The target was a LuxR family transcriptional regulator from Olsenella, possibly a single domain of it.

Target sequence: MAGQSVLEGEVLERATTLGGSVVTGDESALAPLSQREREVVRLVSEGLDNSQIAARLFLSEGTVRNHISAILAKLALRNRTQIAVFYYKRCQ

Starting binder sequence: SNNDADADDADAENDADADAIPDAEFRRMVKMNDLGGVTITELERLIIDFKEILAMLRAAPDRGSPRNRRARRYSRRTIRVYKKLLRRRRAA

In silico complex, binder last:
């Protein structure tokens, strides 16, 4: 691992090592989102509510609502449930 | 020797199951997902989308994983909420 170049192997398609998260698909559709926003997308898609997301990420519920609003705007989605549809159809 | 789990999942998509959702949970989900302004046509599309997601999750190699099971449970619950909302809007 020590000799591995970061540019080719870790950025392109070796998504399993990028960010330390389990990335089983192609999350390139989430590129406009910050890392924190991507975490929120994944948890929304698992069915967690805002208080559960806040607890998992050590955020306030108000901060979670703000992240969801930003996600909706960046992905041009109209509501929270479309986040889950987007995730499963584009990233899974 | 296959089969009963698939039948249980299919029952979650039944219109009669939509009415089984406790009213408090229904109201919470509608509010959390900002569904107050969602049109009948959009609800119909979202129901179709989640049925497709549920089928994809059931066929996936990771069907037995905790993540997949949570996503399937969320998808079934979401379909029930949307069907109940759709029926209420059509009745109004």

All structures and outcomes reported here were predicted by computation, and none was measured experimentally.

The first variant was Glu42Phe + Asp49Glu + Leu57Lys, all in binder helix 3. Glu42 and Asp49 had formed salt bridges with target Arg78 and Lys89, respectively; Asp49 also packed against target Val85 and Lys89, and Leu57 grazed target Tyr88. In short, binding was predicted to be worse. Glu49 kept its salt bridge and Lys57 lay against target Tyr88, but Phe42 met target Gln82 instead of Arg78. That lost charge pair was a plausible cause.

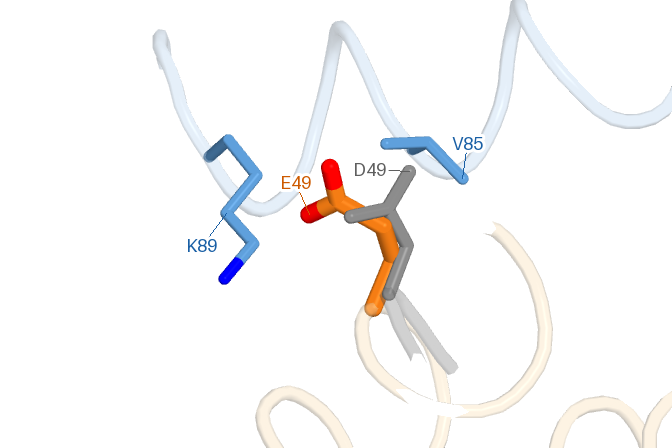
Asp49Glu beside target Val85 and Lys89, with the old side chain gray, the new one orange and target residues blue. Dashes in these pictures mark polar contacts in a single prediction; the text follows the consensus of the predictions, so the two can differ.

Glu42Gln + Asp49Ser + Tyr74Glu altered the same two acids and a helix 4 tyrosine that rested on target Ser45, Glu46 and Gly47. With these mutations, the design became a much weaker predicted binder, and no reliable complex emerged. Neutral side chains could not form either salt bridge, and Glu74 may have been repelled by target Glu46.

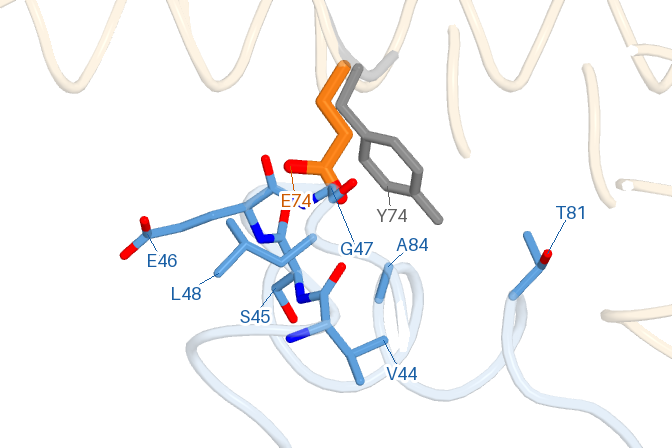
Tyr74Glu, overlaid on the earlier pose, near target Ser45, Glu46 and Gly47.

Leu35Tyr + Glu42Ala + Asp49Glu + Ala71Val again changed both acids, along with loop residue Leu35, which brushed target Asn79, and helix 4 Ala71, which sat against target Tyr88. This variant showed a large loss of predicted affinity, and its placement was uncertain. Glu49 had previously preserved its salt bridge, so the missing charge at 42 or added bulk at 35 and 71 seemed likelier causes.

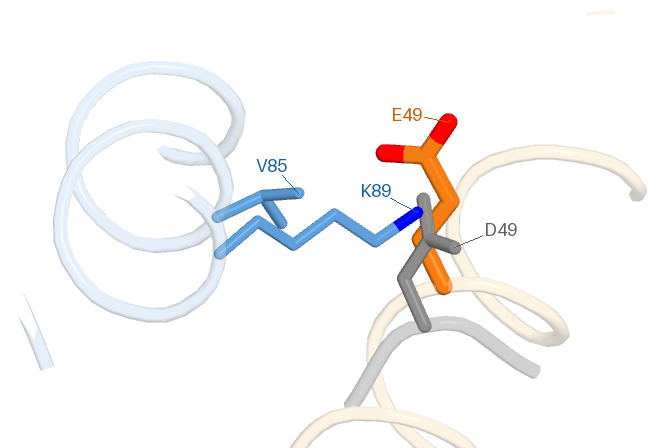
Asp49Glu with target Val85 and Lys89.

Ile53Tyr + Arg70Tyr + Tyr74Thr replaced a helix 3 contact with target Val85 and Tyr88, a helix 4 salt bridge to target Glu46, and the ring covering target Ser45 to Gly47. Predicted affinity declined sharply from the best design so far, with no dependable binding mode. Losing both a charge and a ring probably loosened helix 4 around target Glu46.

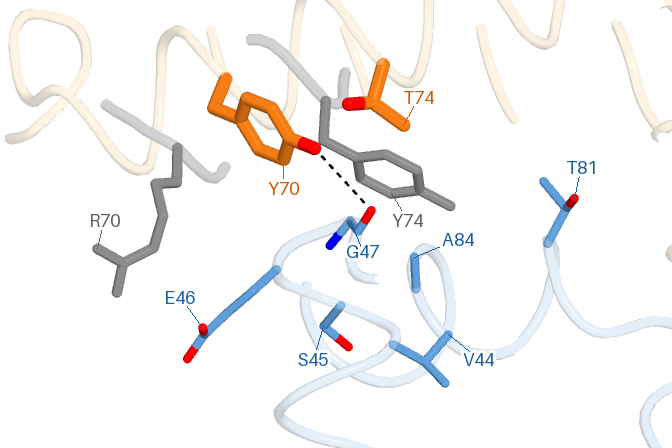
Tyr74Thr and Arg70Tyr near target Ser45, Glu46 and Gly47.

Glu42Asp + Asp49Asn + Glu52Asp + Ile53Phe altered all three helix 3 acids that paired with target Arg78 or Lys89, plus the isoleucine on target Val85 and Tyr88. The mutations pushed predicted binding far downward, and the complex could not be modelled confidently. Shortening or neutralizing the acids may have weakened those pairs, while Phe53 may have crowded its site.

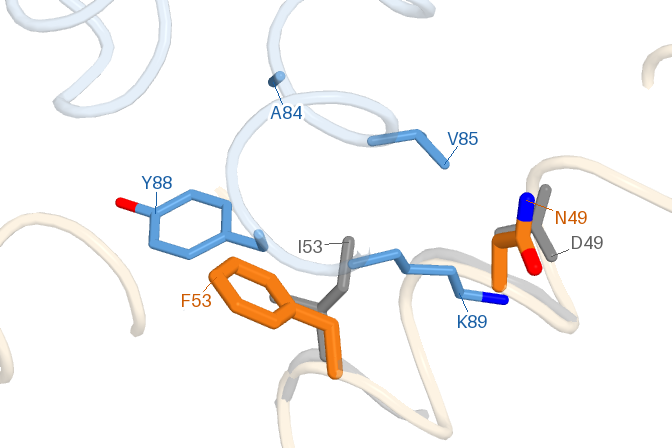
Ile53Phe and Asp49Asn, overlaid on the earlier pose, near target Val85, Tyr88 and Lys89.

In Asn33Lys + Val38His + Ala71Trp, helix 2 Asn33 had touched target Arg80 and hydrogen-bonded to Thr81, loop residue Val38 had skimmed target Asn79, and Ala71 had faced target Tyr88. The prediction, in brief, was much worse binding, with no trustworthy pose. Tryptophan may have been too large for the space alanine occupied, although its effect was not isolated.

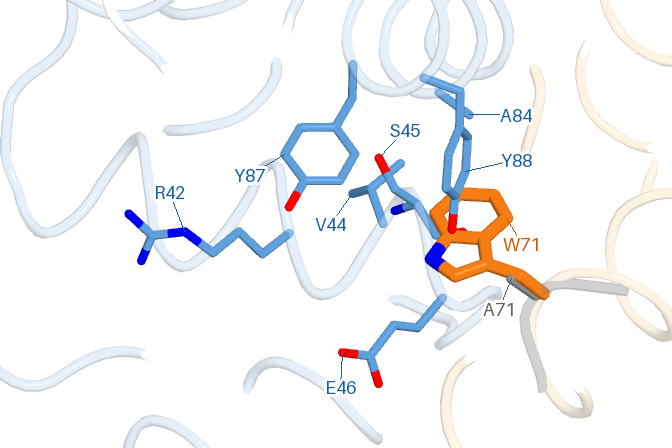
Ala71Trp, overlaid on the earlier pose, among target Ser45, Glu46, Tyr87 and Tyr88.

Glu42Asp + Asp49Arg + Tyr82Asp changed the acids paired with target Arg78 and Lys89, and a helix 4 tyrosine that packed against and hydrogen-bonded to target Thr81. Once these were introduced, the binder was predicted to be far weaker and lacked a convincing orientation. Charge reversal at 49 probably turned attraction to target Lys89 into repulsion.

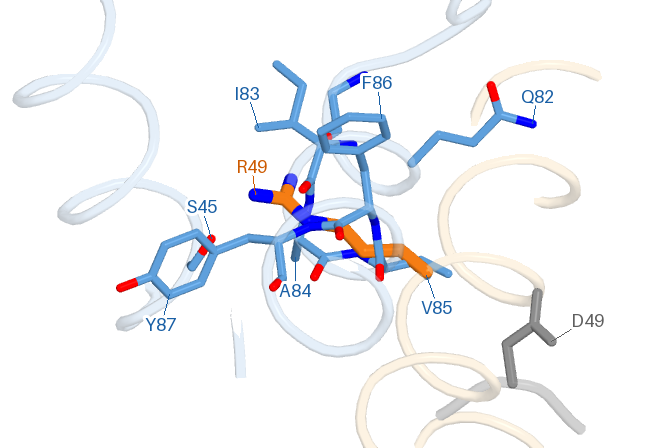
Asp49Arg, overlaid on the earlier pose, near target Ala84, Val85 and Phe86.

Asn33Val + Ala71Arg + Tyr82Phe replaced both residues hydrogen-bonded to target Thr81 and the alanine beside target Tyr88. The variant gave a large predicted affinity loss and no credible complex. Neither valine nor phenylalanine offers a side-chain hydrogen bond, but crowding by Arg71 was also a plausible explanation.

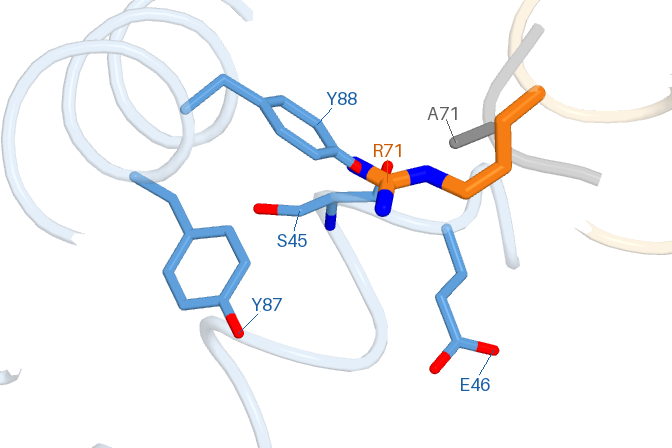
Ala71Arg, overlaid on the earlier pose, near target Ser45, Glu46 and Tyr88.

Pro22Asp + Ile48Ser + Tyr74Phe changed a loop residue and a helix 3 residue, neither in regular contact with the target, and the tyrosine on target Ser45 to Gly47. Predicted affinity did not depart appreciably from the best design so far, which was retained. Phe74 made the same contacts, suggesting that the ring mattered more than its hydroxyl. Asp22 and Ser48 stayed out of the interface.

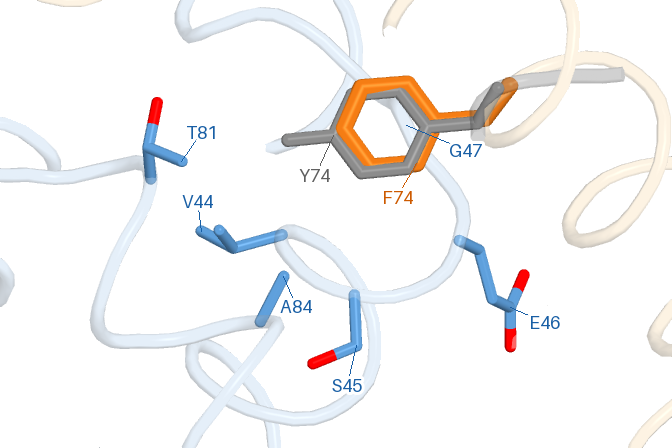
Tyr74Phe against target Ser45, Glu46 and Gly47.

Asp49Ser + Glu52Val + Tyr74His + Thr78Val replaced both partners of target Lys89, the ring on target Ser45 to Gly47, and a helix 4 threonine that grazed target Thr81. Overall, this moved predicted binding downward. Ser49 touched only target Val85, His74 reached only target Gly47, and neither valine made a lasting contact. The unpaired lysine and reduced ring coverage probably both contributed.

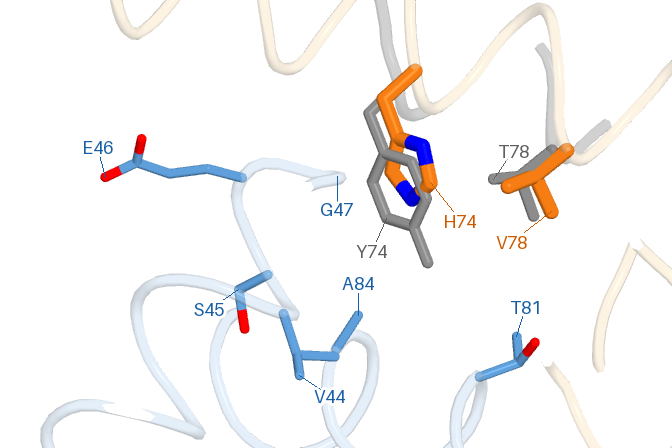
Tyr74His and Thr78Val near target Ser45, Glu46, Gly47 and Thr81.

Asp49Phe + Arg70Phe + Thr78Asn altered the salt-bridge partners of target Lys89 and Glu46, and the marginal contact with target Thr81. Put briefly, much worse binding was expected, and the binder's position was unresolved. Aromatic rings apparently could not substitute for the two charge pairs.

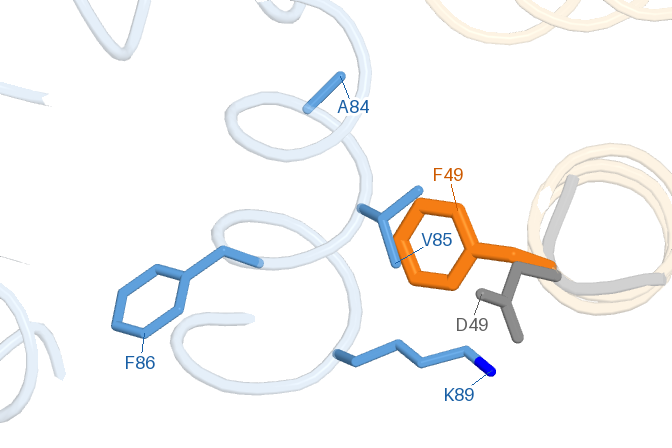
Asp49Phe, overlaid on the earlier pose, near target Val85 and Lys89.

In Met32Gln + Asn33Arg + Tyr82His, helix 2 Met32 had packed against target Asp49 and Arg80, Asn33 had touched target Arg80, and both Asn33 and Tyr82 had hydrogen-bonded to target Thr81. With these changes, the design became a tighter predicted binder and was carried forward. Gln32 made no persistent contact, Arg33 lay against target Arg80 despite their like charges, and His82 touched target Thr81. These contacts did not explain the gain.

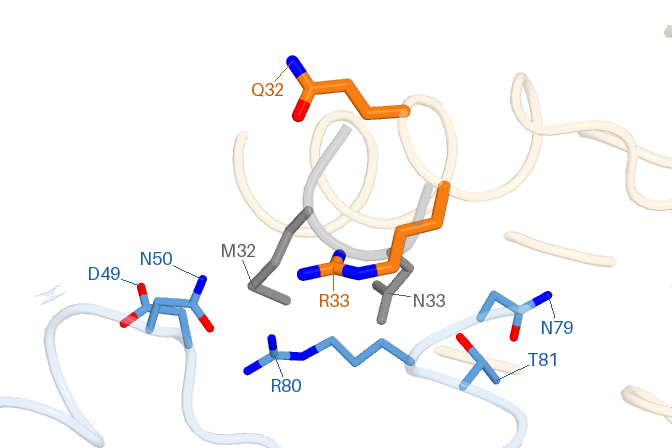
Asn33Arg and Met32Gln near target Asp49, Arg80 and Thr81.

Arg33Tyr + Leu46Arg + Phe50Ile changed the arginine beside target Arg80 and two helix 3 residues. Leu46 had lightly touched target Thr81, Gln82 and Val85, while Phe50 had packed against target Thr81, Ala84 and Val85. The variant suffered a large loss of predicted affinity, with no reliable pose. Ile50 may have underfilled this largely nonpolar patch, and Arg46 may have been repelled by target Arg78.

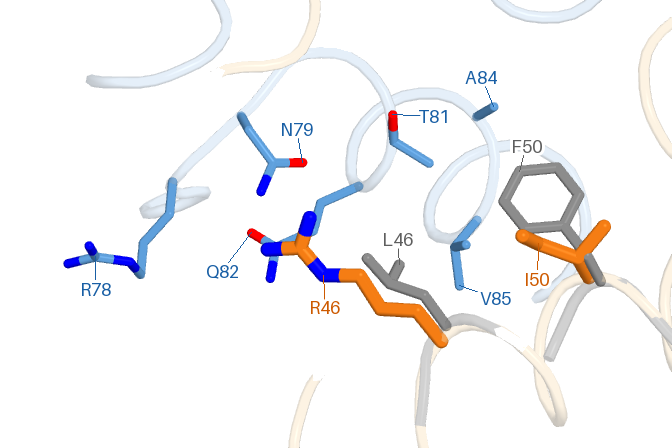
Phe50Ile and Leu46Arg, overlaid on the earlier pose, near target Arg78, Thr81, Ala84 and Val85.

Gln32Arg + Arg33Asn + Leu46Tyr replaced a glutamine without stable contacts, the arginine against target Arg80, and the leucine skimming target Thr81, Gln82 and Val85. Predicted affinity improved over the best design so far, and all three mutations were kept. Arg32 and the restored Asn33 both touched target Arg80. Tyr46 packed against target Thr81 and Gln82 and hydrogen-bonded to the latter, so a ring with a polar tip plausibly suited this polar surface.

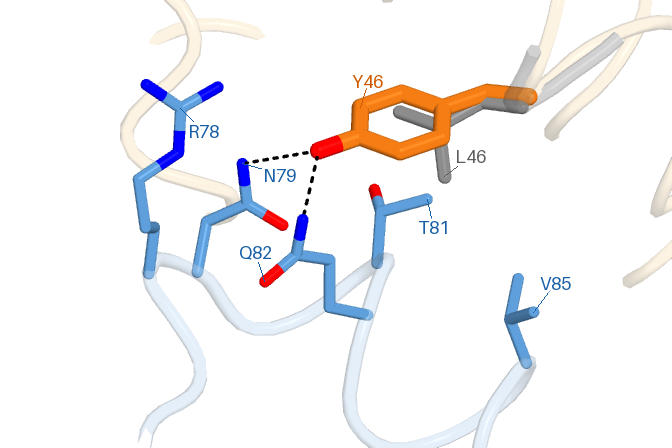
Leu46Tyr beside target Thr81, Gln82 and Val85.

Arg32Tyr + Tyr46Phe + Arg67Tyr + Ala71Lys altered the contact with target Arg80, the hydrogen bond to target Gln82, a helix 4 salt bridge to target Glu46, and an alanine now only grazing target Ser45, Glu46 and Tyr88. The combination drove predicted binding steeply downward. Tyr32 packed against target Asp49 and Arg80 and hydrogen-bonded to Asn50, while Lys71 met target Tyr88. However, Phe46 kept its packing without the hydrogen bond, and Tyr67 offered target Glu46 a hydrogen bond in place of a salt bridge. These losses may have outweighed the additions.

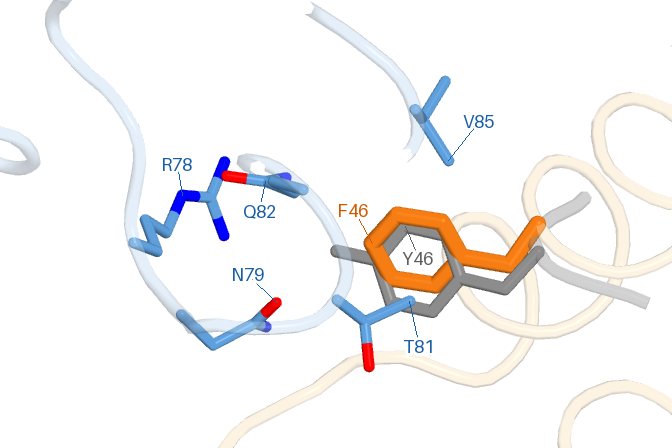
Tyr46Phe beside target Thr81 and Gln82.

Tyr46Gln + Ile53Leu + Leu57Val changed the helix 3 residues on target Thr81 and Gln82, on Val85 and Tyr88, and at the edge of Tyr88, respectively. In sum, binding was predicted to be much worse. The binder shifted: Gln46 met target Asn79, Leu53 added target Ala84, and Val57 lay against target Tyr88. Arg32 gained a salt bridge to target Asp49, but both it and Asn33 left target Arg80, and binder Arg45 approached the like-charged target Arg78. Tyr46 may have helped hold the previous orientation.

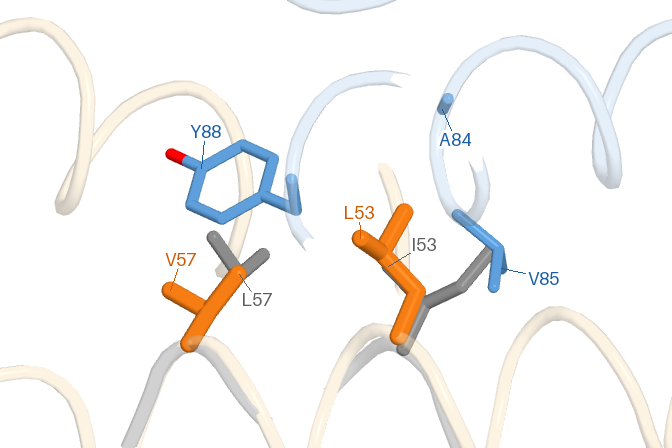
Ile53Leu and Leu57Val near target Ala84, Val85 and Tyr88, with the old binder overlaid on the new pose.

Asp34Thr + Tyr46Ser + Phe50Gln replaced a loop residue that brushed target Arg78 and Asn79, and the two rings covering target Thr81, Gln82, Ala84 and Val85. Once so mutated, the design was a far weaker predicted binder with no dependable placement. Smaller, polar side chains probably left too little packing against this target helix.

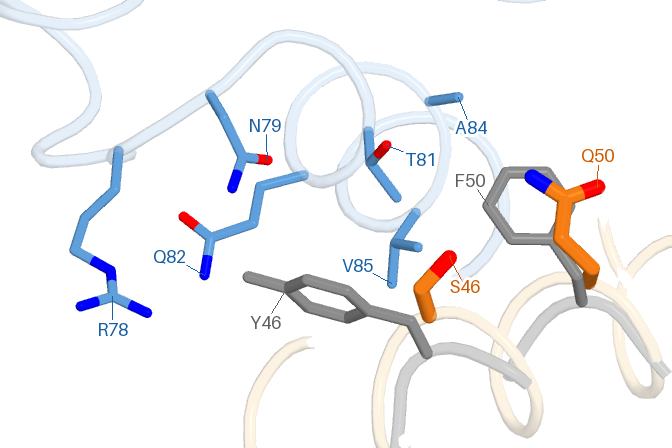
Phe50Gln and Tyr46Ser, overlaid on the earlier pose, near target Thr81, Gln82, Ala84 and Val85.

In Glu25Asp + Asp34Gly + Glu52Asp + His82Ile, helix 2 Glu25 had no regular target contact, Asp34 had skimmed target Arg78 and Asn79, Glu52 had paired with target Lys89, and His82 had packed against and hydrogen-bonded to target Thr81. The variant showed a gain in predicted affinity and was retained. Asp25, Asp52 and Ile82 made no lasting contacts, and Gly34 only grazed target Asn79. Asn33 left target Arg80 and formed a backbone hydrogen bond to Thr81, while Arg32 added packing against target Asp49. Glycine may have let the loop settle differently, but no mutation was tested alone.

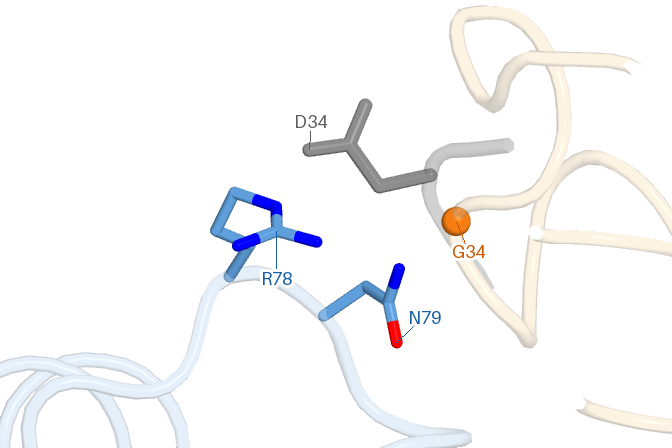
Asp34Gly near target Arg78 and Asn79.

This last variant was the best overall, with a confidently modelled interface and far better predicted binding than the start. It carried Glu25Asp + Met32Arg + Asp34Gly + Leu46Tyr + Glu52Asp + Tyr82Ile.

Final binder sequence: SNNDADADDADAENDADADAIPDADFRRMVKRNGLGGVTITELERYIIDFKDILAMLRAAPDRGSPRNRRARRYSRRTIRVIKKLLRRRRAA

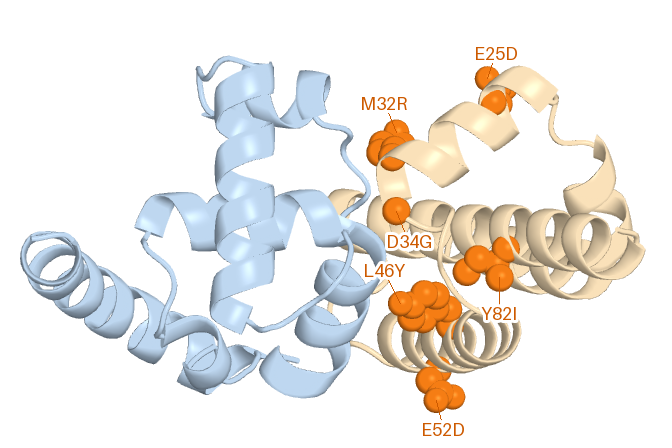
The final complex, with the target pale blue, the binder pale orange and side chains that differ from the start as orange spheres.

The predictions favored a nonpolar core on the binder: Phe50 on target Thr81, Ala84 and Val85, with Ile53 and Met56 on target Tyr88. Beside it, they favored tyrosine at 46, which both packed against and hydrogen-bonded to target Gln82, and tyrosine or phenylalanine at 74 over target Glu46 and Gly47. Complementary charges flanked this core, with binder Glu42 facing target Arg78, binder Asp49 facing target Lys89, and binder Arg67 and Arg70 facing target Glu46. Binder residues 32 to 35 added contacts around target Arg80 and Thr81, whereas the salt bridge from 52 and the hydrogen bond from 82 appeared dispensable. Although mutations were always combined, the predictions argued against neutralizing or reversing the charges at 42, 49, 67 and 70, replacing the rings at 46, 50 and 74 with smaller or charged side chains, and enlarging Ala71.